The target was a 2Fe-2S ferredoxin from Gammaproteobacteria.

Target sequence: MAKIIFKRGDETFDINMPEGARVVHAAHKLKLPEIPADCRGQCQCGTCHVHVDPSWLDKINPMDLDSMELFLLERSKNYDEKYSRLSCEIYITEKLDGLTLNLVDDNIKK

Starting nanobody, numbered sequentially along the chain: QVQLVESGGGLVQAEGSLRLSCLVSGDTFSEDSLGWYRQAPGKQREFVARISSLDRTYYADSVRGRFTISKDNSKKTLYLQMGSLQPEDTAVYYCRLRSFGLYWGQGTQVTVSS

Structure prediction before any mutation:
Amino acid sequence: MAKIIFKRGDETFDINMPEGARVVHAAHKLKLPEIPADCRGQCQCGTCHVHVDPSWLDKINPMDLDSMELFLLERSKNYDEKYSRLSCEIYITEKLDGLTLNLVDDNIKK
Amino acid sequence: QVQLVESGGGLVQAEGSLRLSCLVSGDTFSEDSLGWYRQAPGKQREFVARISSLDRTYYADSVRGRFTISKDNSKKTLYLQMGSLQPEDTAVYYCRLRSFGLYWGQGTQVTVSS
Repeated sequence: MAKIIFKRGDETFDINMPEGARVVHAAHKLKLPEIPADCRGQCQCGTCHVHVDPSWLDKINPMDLDSMELFLLERSKNYDEKYSRLSCEIYITEKLDGLTLNLVDDNIKK
Repeated sequence: QVQLVESGGGLVQAEGSLRLSCLVSGDTFSEDSLGWYRQAPGKQREFVARISSLDRTYYADSVRGRFTISKDNSKKTLYLQMGSLQPEDTAVYYCRLRSFGLYWGQGTQVTVSS
């Protein structure tokens, strides 16, 4: 089990997830509007965008510059070269207990 | 069906300039992430530059300030303007297209003499 933490400004949302789950599944269980369940975590729609907390960047699986993930991320105005990941591409391990993600407003209607 | 054809490589003197072109045939060009990579003899292929579908540009530190990536959507052509060339820039340069698929060109040789 690992605790996954999402932040929206000063608000914090967390949930315990089993090893082998993906971060997007945690967001869906929490029903976070920033991460809708439209593509079922298949990483083809880019809706699961998060910014990874700087202290966790070294501990998650790396992103390849040739990946579909990067292609989808670069379509977002909130893309940050250092911190952006698709939560559907982050696999939960016991080493990620306390993993912290910042929510972005890509999918928030105004 | 997606094909990438590089051109514009050749022999150039140090401090010289070259402009590489990559003609893309196939599906959509303007929605793709496009880039240049290079491979020197005995080394792994390395990133040079990319341009996103939102026209944001990114460069390897070794080429920042000397190279400029650009594209022309109407001609479906990706460019790399290379300035202040040094012998260390000698490599085969590859065009890359990332969409839902990943496509590479066959490469064009750039040789920079001292």

Every structure and every effect on binding described here was predicted by computation rather than measured.

The first variant, D32A in CDR1, had a higher predicted affinity than the starting nanobody. Both aspartate and alanine only grazed the target's F71, while the binder's E31 lost a backbone hydrogen bond to target R75 and its R98 lost contact with target S67. These contacts did not explain the gain, although shedding a negative charge may have helped near an acidic surface. D32A was carried forward.

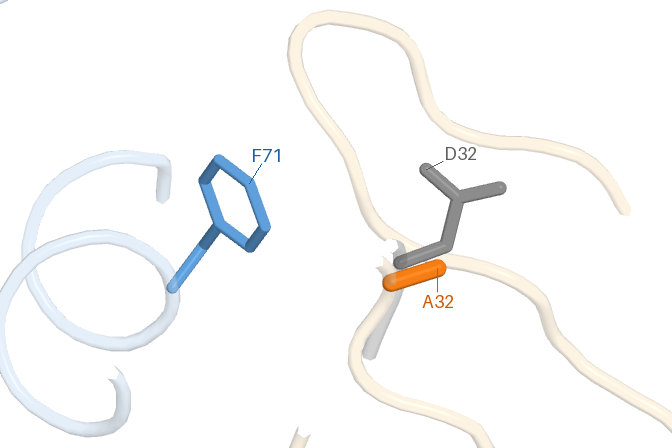
D32A beside target F71, with the old side chain in gray, the new one in orange and target residues in blue. These views use one predicted model apiece and draw its polar contacts as dashes; some don't hold up in repeat predictions, and the text doesn't count them.

S52Y, in CDR2, made the nanobody much less likely to bind, by the model. Serine had rested against the target's E74, whereas the tyrosine variant could not be placed reliably. A large ring probably did not fit there, and the design kept its serine.

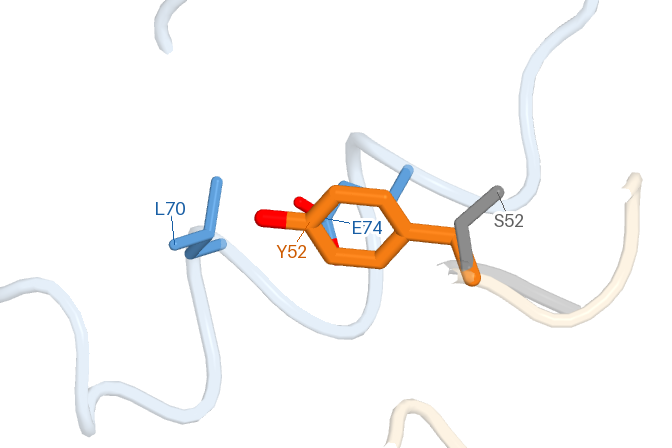
S52Y near target L70 and E74, with the variant laid onto the earlier design's pose.

With R96W in CDR3, predicted affinity was about the same. Arginine had formed a salt bridge with the target's D66 and a hydrogen bond to the backbone of L65. Tryptophan lay against D66 instead, and the binder's R50 took over the bond to L65, while CDR2 lost some contacts with target E74, R75 and Y79. Gains and losses apparently balanced, and the change was not retained.

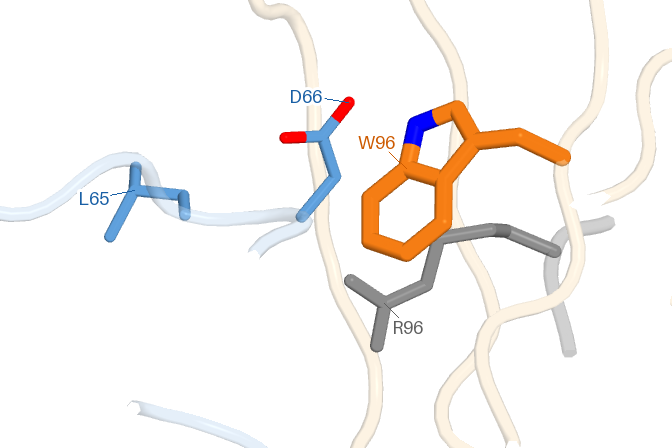
R96W beside target L65 and D66.

Predicted affinity fell sharply for S52G+R56Y, which was set aside. These CDR2 changes removed the serine that touched target E74 and the arginine that hydrogen-bonded to the backbone of target K77. No dependable binding geometry emerged, and either change could have been responsible.

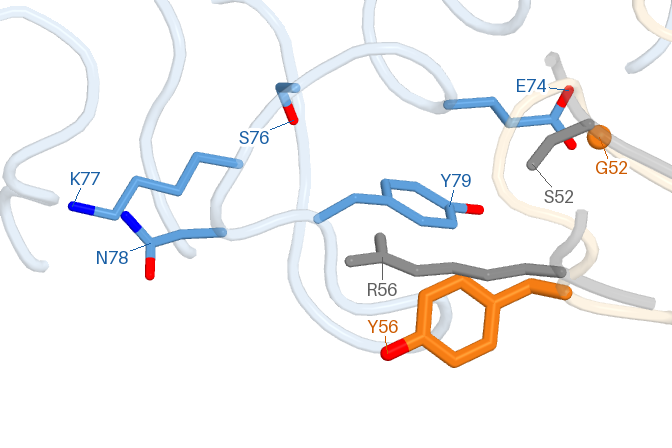
S52G+R56Y with target E74 and S76 to Y79.

The model also judged S52G+L54G+R98L far less likely to bind than the best design so far. The glycines removed side chains that had met target E74 and R75, and may have loosened CDR2. In CDR3, leucine could not reproduce the hydrogen bond from R98 to the backbone of target D66. The variant's position on the target was uncertain, and it was dropped.

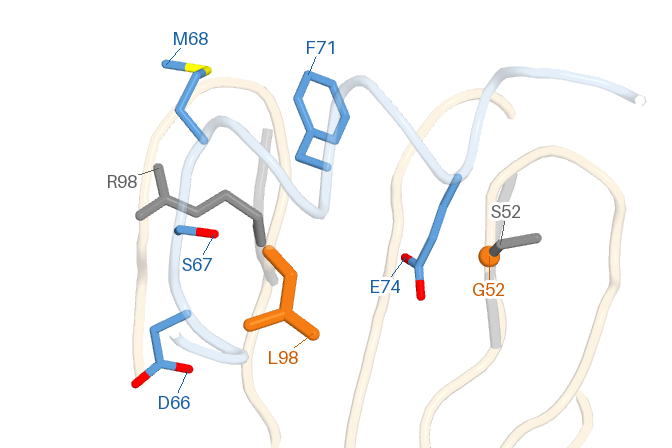
S52G and R98L near target D66, F71 and E74, with the variant laid onto the earlier design's pose.

R56L+Y58H+R98F gave a much lower predicted affinity and was discarded. The binder's two arginines had donated hydrogen bonds to the target backbone at K77 and D66, and its Y58 had leaned on target Y79 and E81. The model found no convincing complex, perhaps because neither leucine nor phenylalanine has a side chain that can donate such bonds.

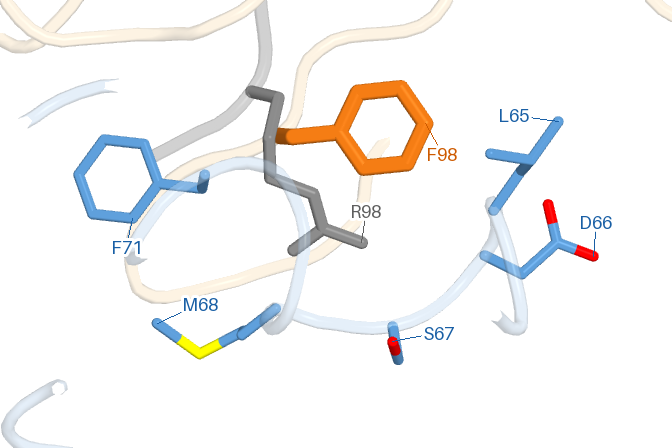
R98F with target L65 to M68 and F71.

For R50L+S99L, binding became far less likely, by the model. R50 in CDR2 had formed a salt bridge with the target's E74, and S99 in CDR3 had sat against its F71. Losing the charge pair was a plausible cause, as was crowding at position 99, but without a trustworthy structure these could not be separated. Neither change was kept.

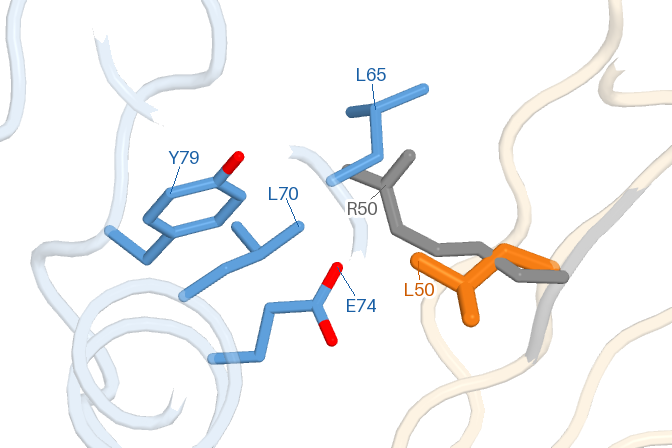
R50L near target L65, L70, E74 and Y79, with the variant laid onto the earlier design's pose.

S52N+S53F+R96W raised predicted affinity greatly. Asparagine kept the serine's contact with target E74 and added a hydrogen bond through its amide. Phenylalanine spread across target E74 and R75, whose long side chains offer carbon surface to a ring, where S53 had only brushed R75. Tryptophan again lay against target D66, with the binder's R50 bonding to the L65 backbone. The binder's E31 gained a salt bridge and a backbone hydrogen bond with target R75, although its L54 and Y58 each lost a contact. Since R96W alone had been neutral, the gain probably depended on the CDR2 changes, singly or in combination. All three were carried forward.

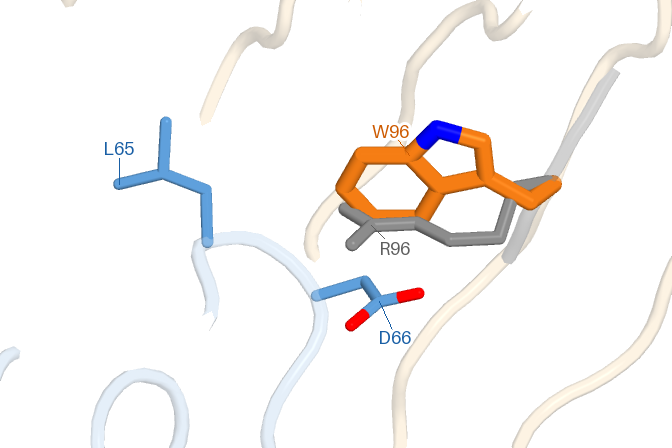
R96W beside target L65 and D66, with the old binder laid onto the new pose.

Against this design, A32S+F53W had a lower predicted affinity. Serine made only glancing contact with target F71 and R75, and tryptophan still met R75 but no longer covered E74. The larger ring may have fitted less well, although the serine could also have contributed. The design kept A32 and F53.

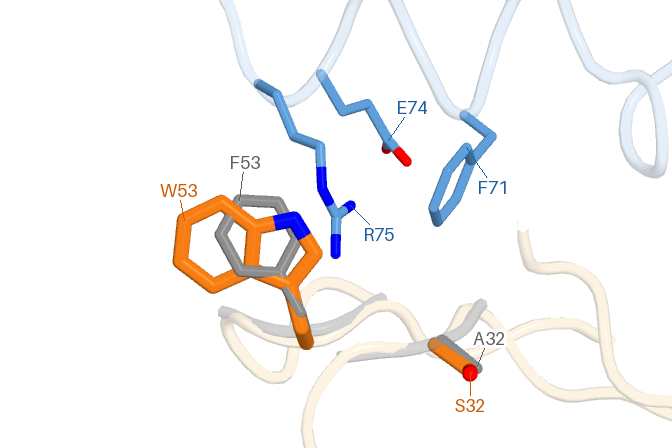
A32S+F53W with target F71, E74 and R75.

S33T+W96R was much less likely to bind, by the model, and was not adopted. S33 in CDR1 had hydrogen-bonded to the target's E74, and W96 had covered its D66. The variant had no well-defined placement. Because arginine at 96 had been tolerated earlier, suspicion fell on threonine's extra methyl group, though the arginine may also have suited the altered CDR2 poorly.

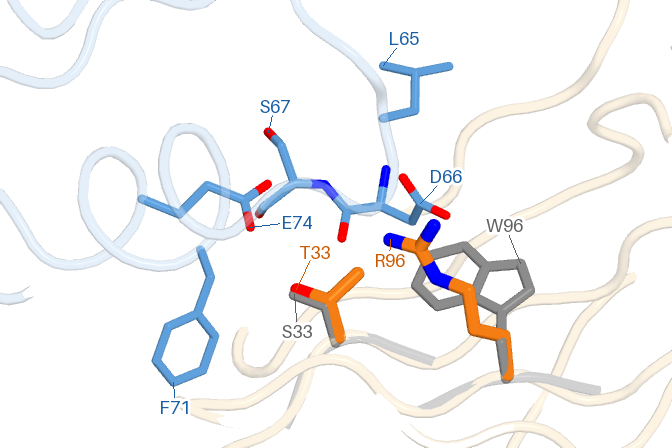
S33T+W96R near target D66, F71 and E74, with the variant laid onto the earlier design's pose.

Predicted affinity rose with S33A+Y58I. Alanine gave up the hydrogen bond to target E74 and lightly touched F71, leaving E74 still paired with the binder's R50 and N52. In CDR2, Y58 had by now only skimmed target E74, Y79 and E81, whereas isoleucine settled against target L65. This hydrophobic pairing may have accounted for the gain, but neither change was tested alone. The variant became the best design so far.

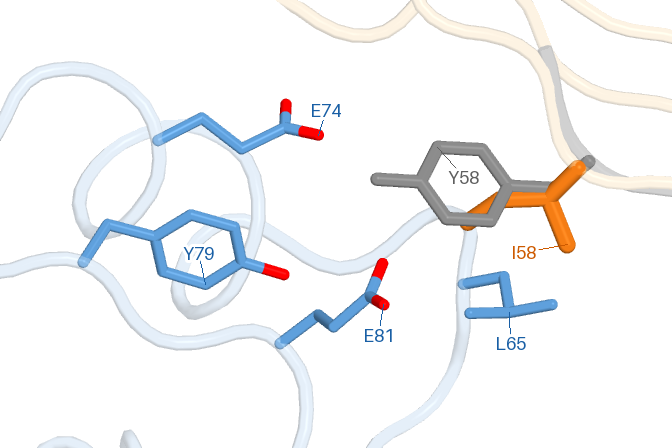
Y58I with target L65, E74, Y79 and E81.

N52L+S99R+F100Y lowered predicted affinity steeply. Leucine could not supply the hydrogen bond from N52 to target E74. In CDR3, a long charged side chain and an added hydroxyl were placed where S99 and F100 had faced the target's hydrophobic M68 and F71. Any of these could have cost the variant its reliable fit, and all were dropped.

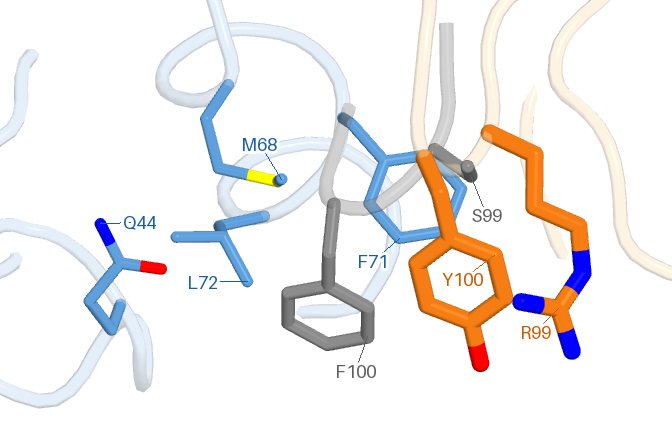
S99R and F100Y with target Q44, M68, F71 and L72.

By the model, R50S+R98W+L102I was far less likely to bind, and it too was set aside. It removed two extensively engaged arginines: R50 had bridged to target E74, bonded to the L65 backbone and touched L65 and L70, while R98 had bonded to the D66 backbone and run along D66, S67, M68 and F71. Their loss probably mattered more than reshaping L102 in CDR3 beside target D66, although no credible complex was available to confirm this.

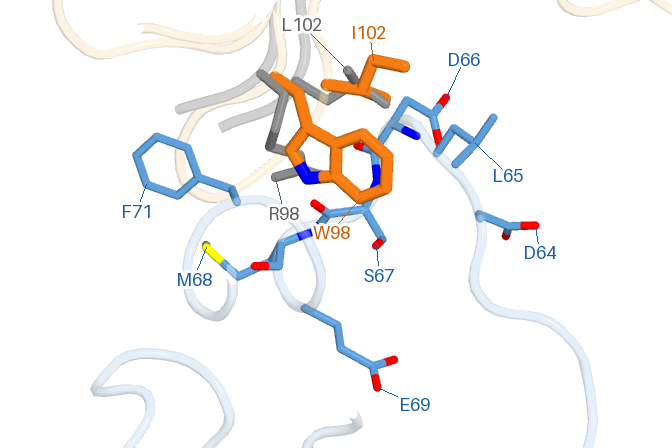
R98W and L102I near target D64 to E69 and F71, with the variant laid onto the earlier design's pose.

R56Q left predicted affinity essentially unchanged. The arginine had by this stage formed a salt bridge with the target's E81, and glutamine made no lasting contact. That bridge therefore seemed to contribute little, as is common for charge pairs exposed to water. The design retained R56.

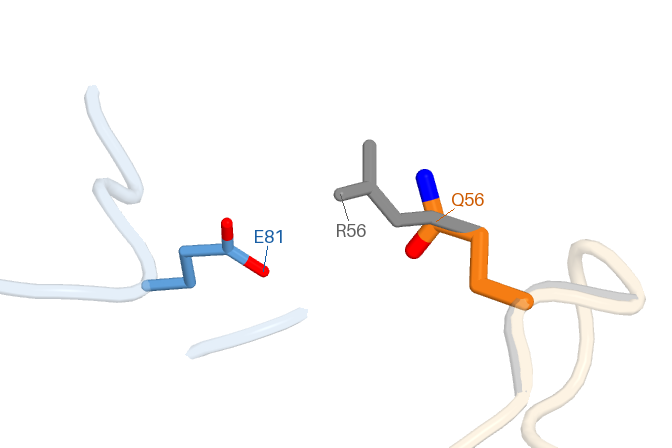
R56Q near target E81.

A much lower predicted affinity followed from N52S+F53M+W96R. Serine lost the hydrogen bond to target E74 and scarcely reached it, and methionine touched target R75 but not E74. Arginine restored the salt bridge with target D66, and the binder's R56 and F100 picked up contacts with target Y79 and L72, but its R50 and R98 each lost one. The weakened hold on E74 was a likely cause, and the variant was discarded.

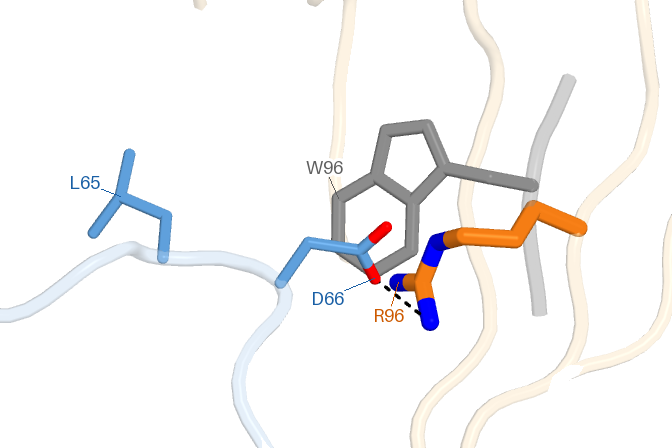
W96R beside target L65 and D66.

W96F+R98E+L102M made binding far less likely, by the model, and was not pursued. All three original CDR3 side chains had touched the target's D66, and the variant could not be positioned with confidence. Glutamate at 98 removed a hydrogen-bond donor and may have been repelled by D66, though its effect was not isolated.

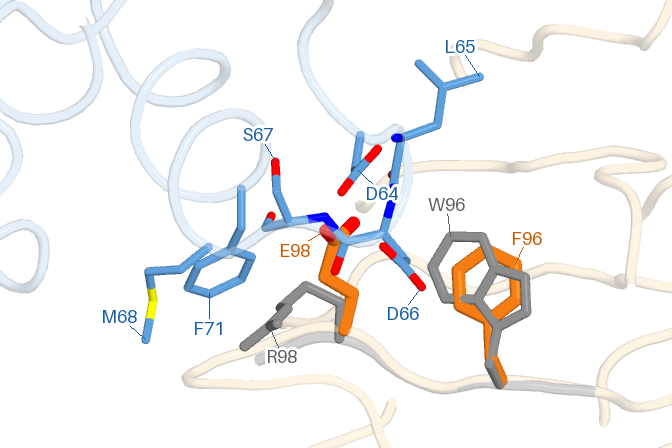
W96F and R98E near target D64 to M68 and F71, with the variant laid onto the earlier design's pose.

For F53D+R98M, predicted affinity was much lower. Aspartate formed a salt bridge with target R75 but gave up the ring's broad contact with E74 and R75, and brought a like charge near E74. Methionine preserved contact with target S67, M68 and F71 but lost D66 and its backbone hydrogen bond. The binder's F100 reached target L72, while its R50 no longer rested on L65. The new contacts apparently could not offset the losses, and neither change was kept.

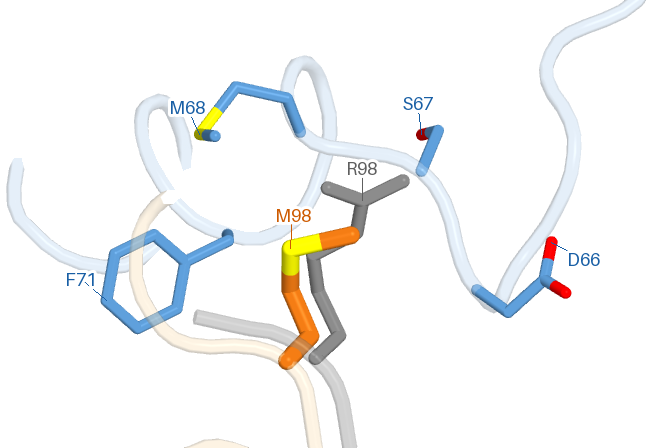
R98M with target D66, S67, M68 and F71.

The best design overall carried D32A+S33A+S52N+S53F+Y58I+R96W. Its predicted affinity was much higher than that of the starting nanobody, although the modelled interface was only moderately confident.

Its sequence was: QVQLVESGGGLVQAEGSLRLSCLVSGDTFSEAALGWYRQAPGKQREFVARINFLDRTIYADSVRGRFTISKDNSKKTLYLQMGSLQPEDTAVYYCWLRSFGLYWGQGTQVTVSS

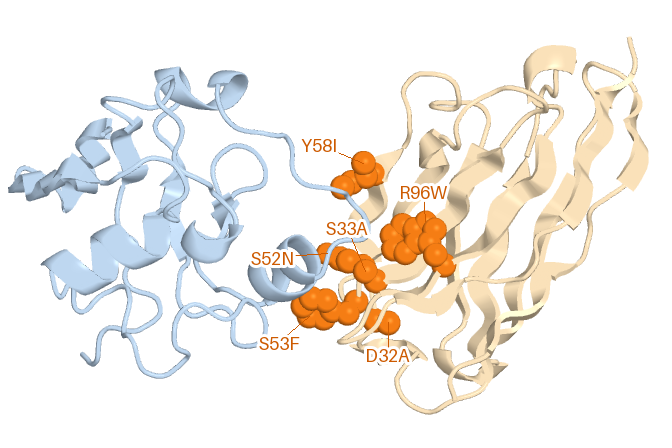
The whole final complex, with the target in pale blue, the binder in pale orange and the side chains that differ from the start as orange spheres.

Taken together, the predictions favored a binder that held both the target's L65–D66 loop and the helical face bearing M68, F71, E74 and R75. Around target E74, they favored arginine at binder position 50 for the salt bridge, a compact hydrogen-bonding asparagine at 52, and phenylalanine at 53 to cover E74 and R75, with the binder's E31 pairing with R75. At the loop, they favored arginine at 98, which combined a backbone hydrogen bond with a long contact surface. Hydrophobic binder residues completed the site, with F47 and I58 on target L65 and F100 on M68 and F71, while the binder's Y37, W96 and L102 surrounded D66. The best design had small alanines at 32 and 33, and the charge at 56 appeared dispensable.

The predictions disfavored tyrosine at binder position 52, and every variant that replaced R50 or R98, put glycine or leucine at 52, enlarged S99 or exchanged F53 had a lower predicted affinity. Apart from S52Y, those changes always came with others, so the case against each one individually remained an inference.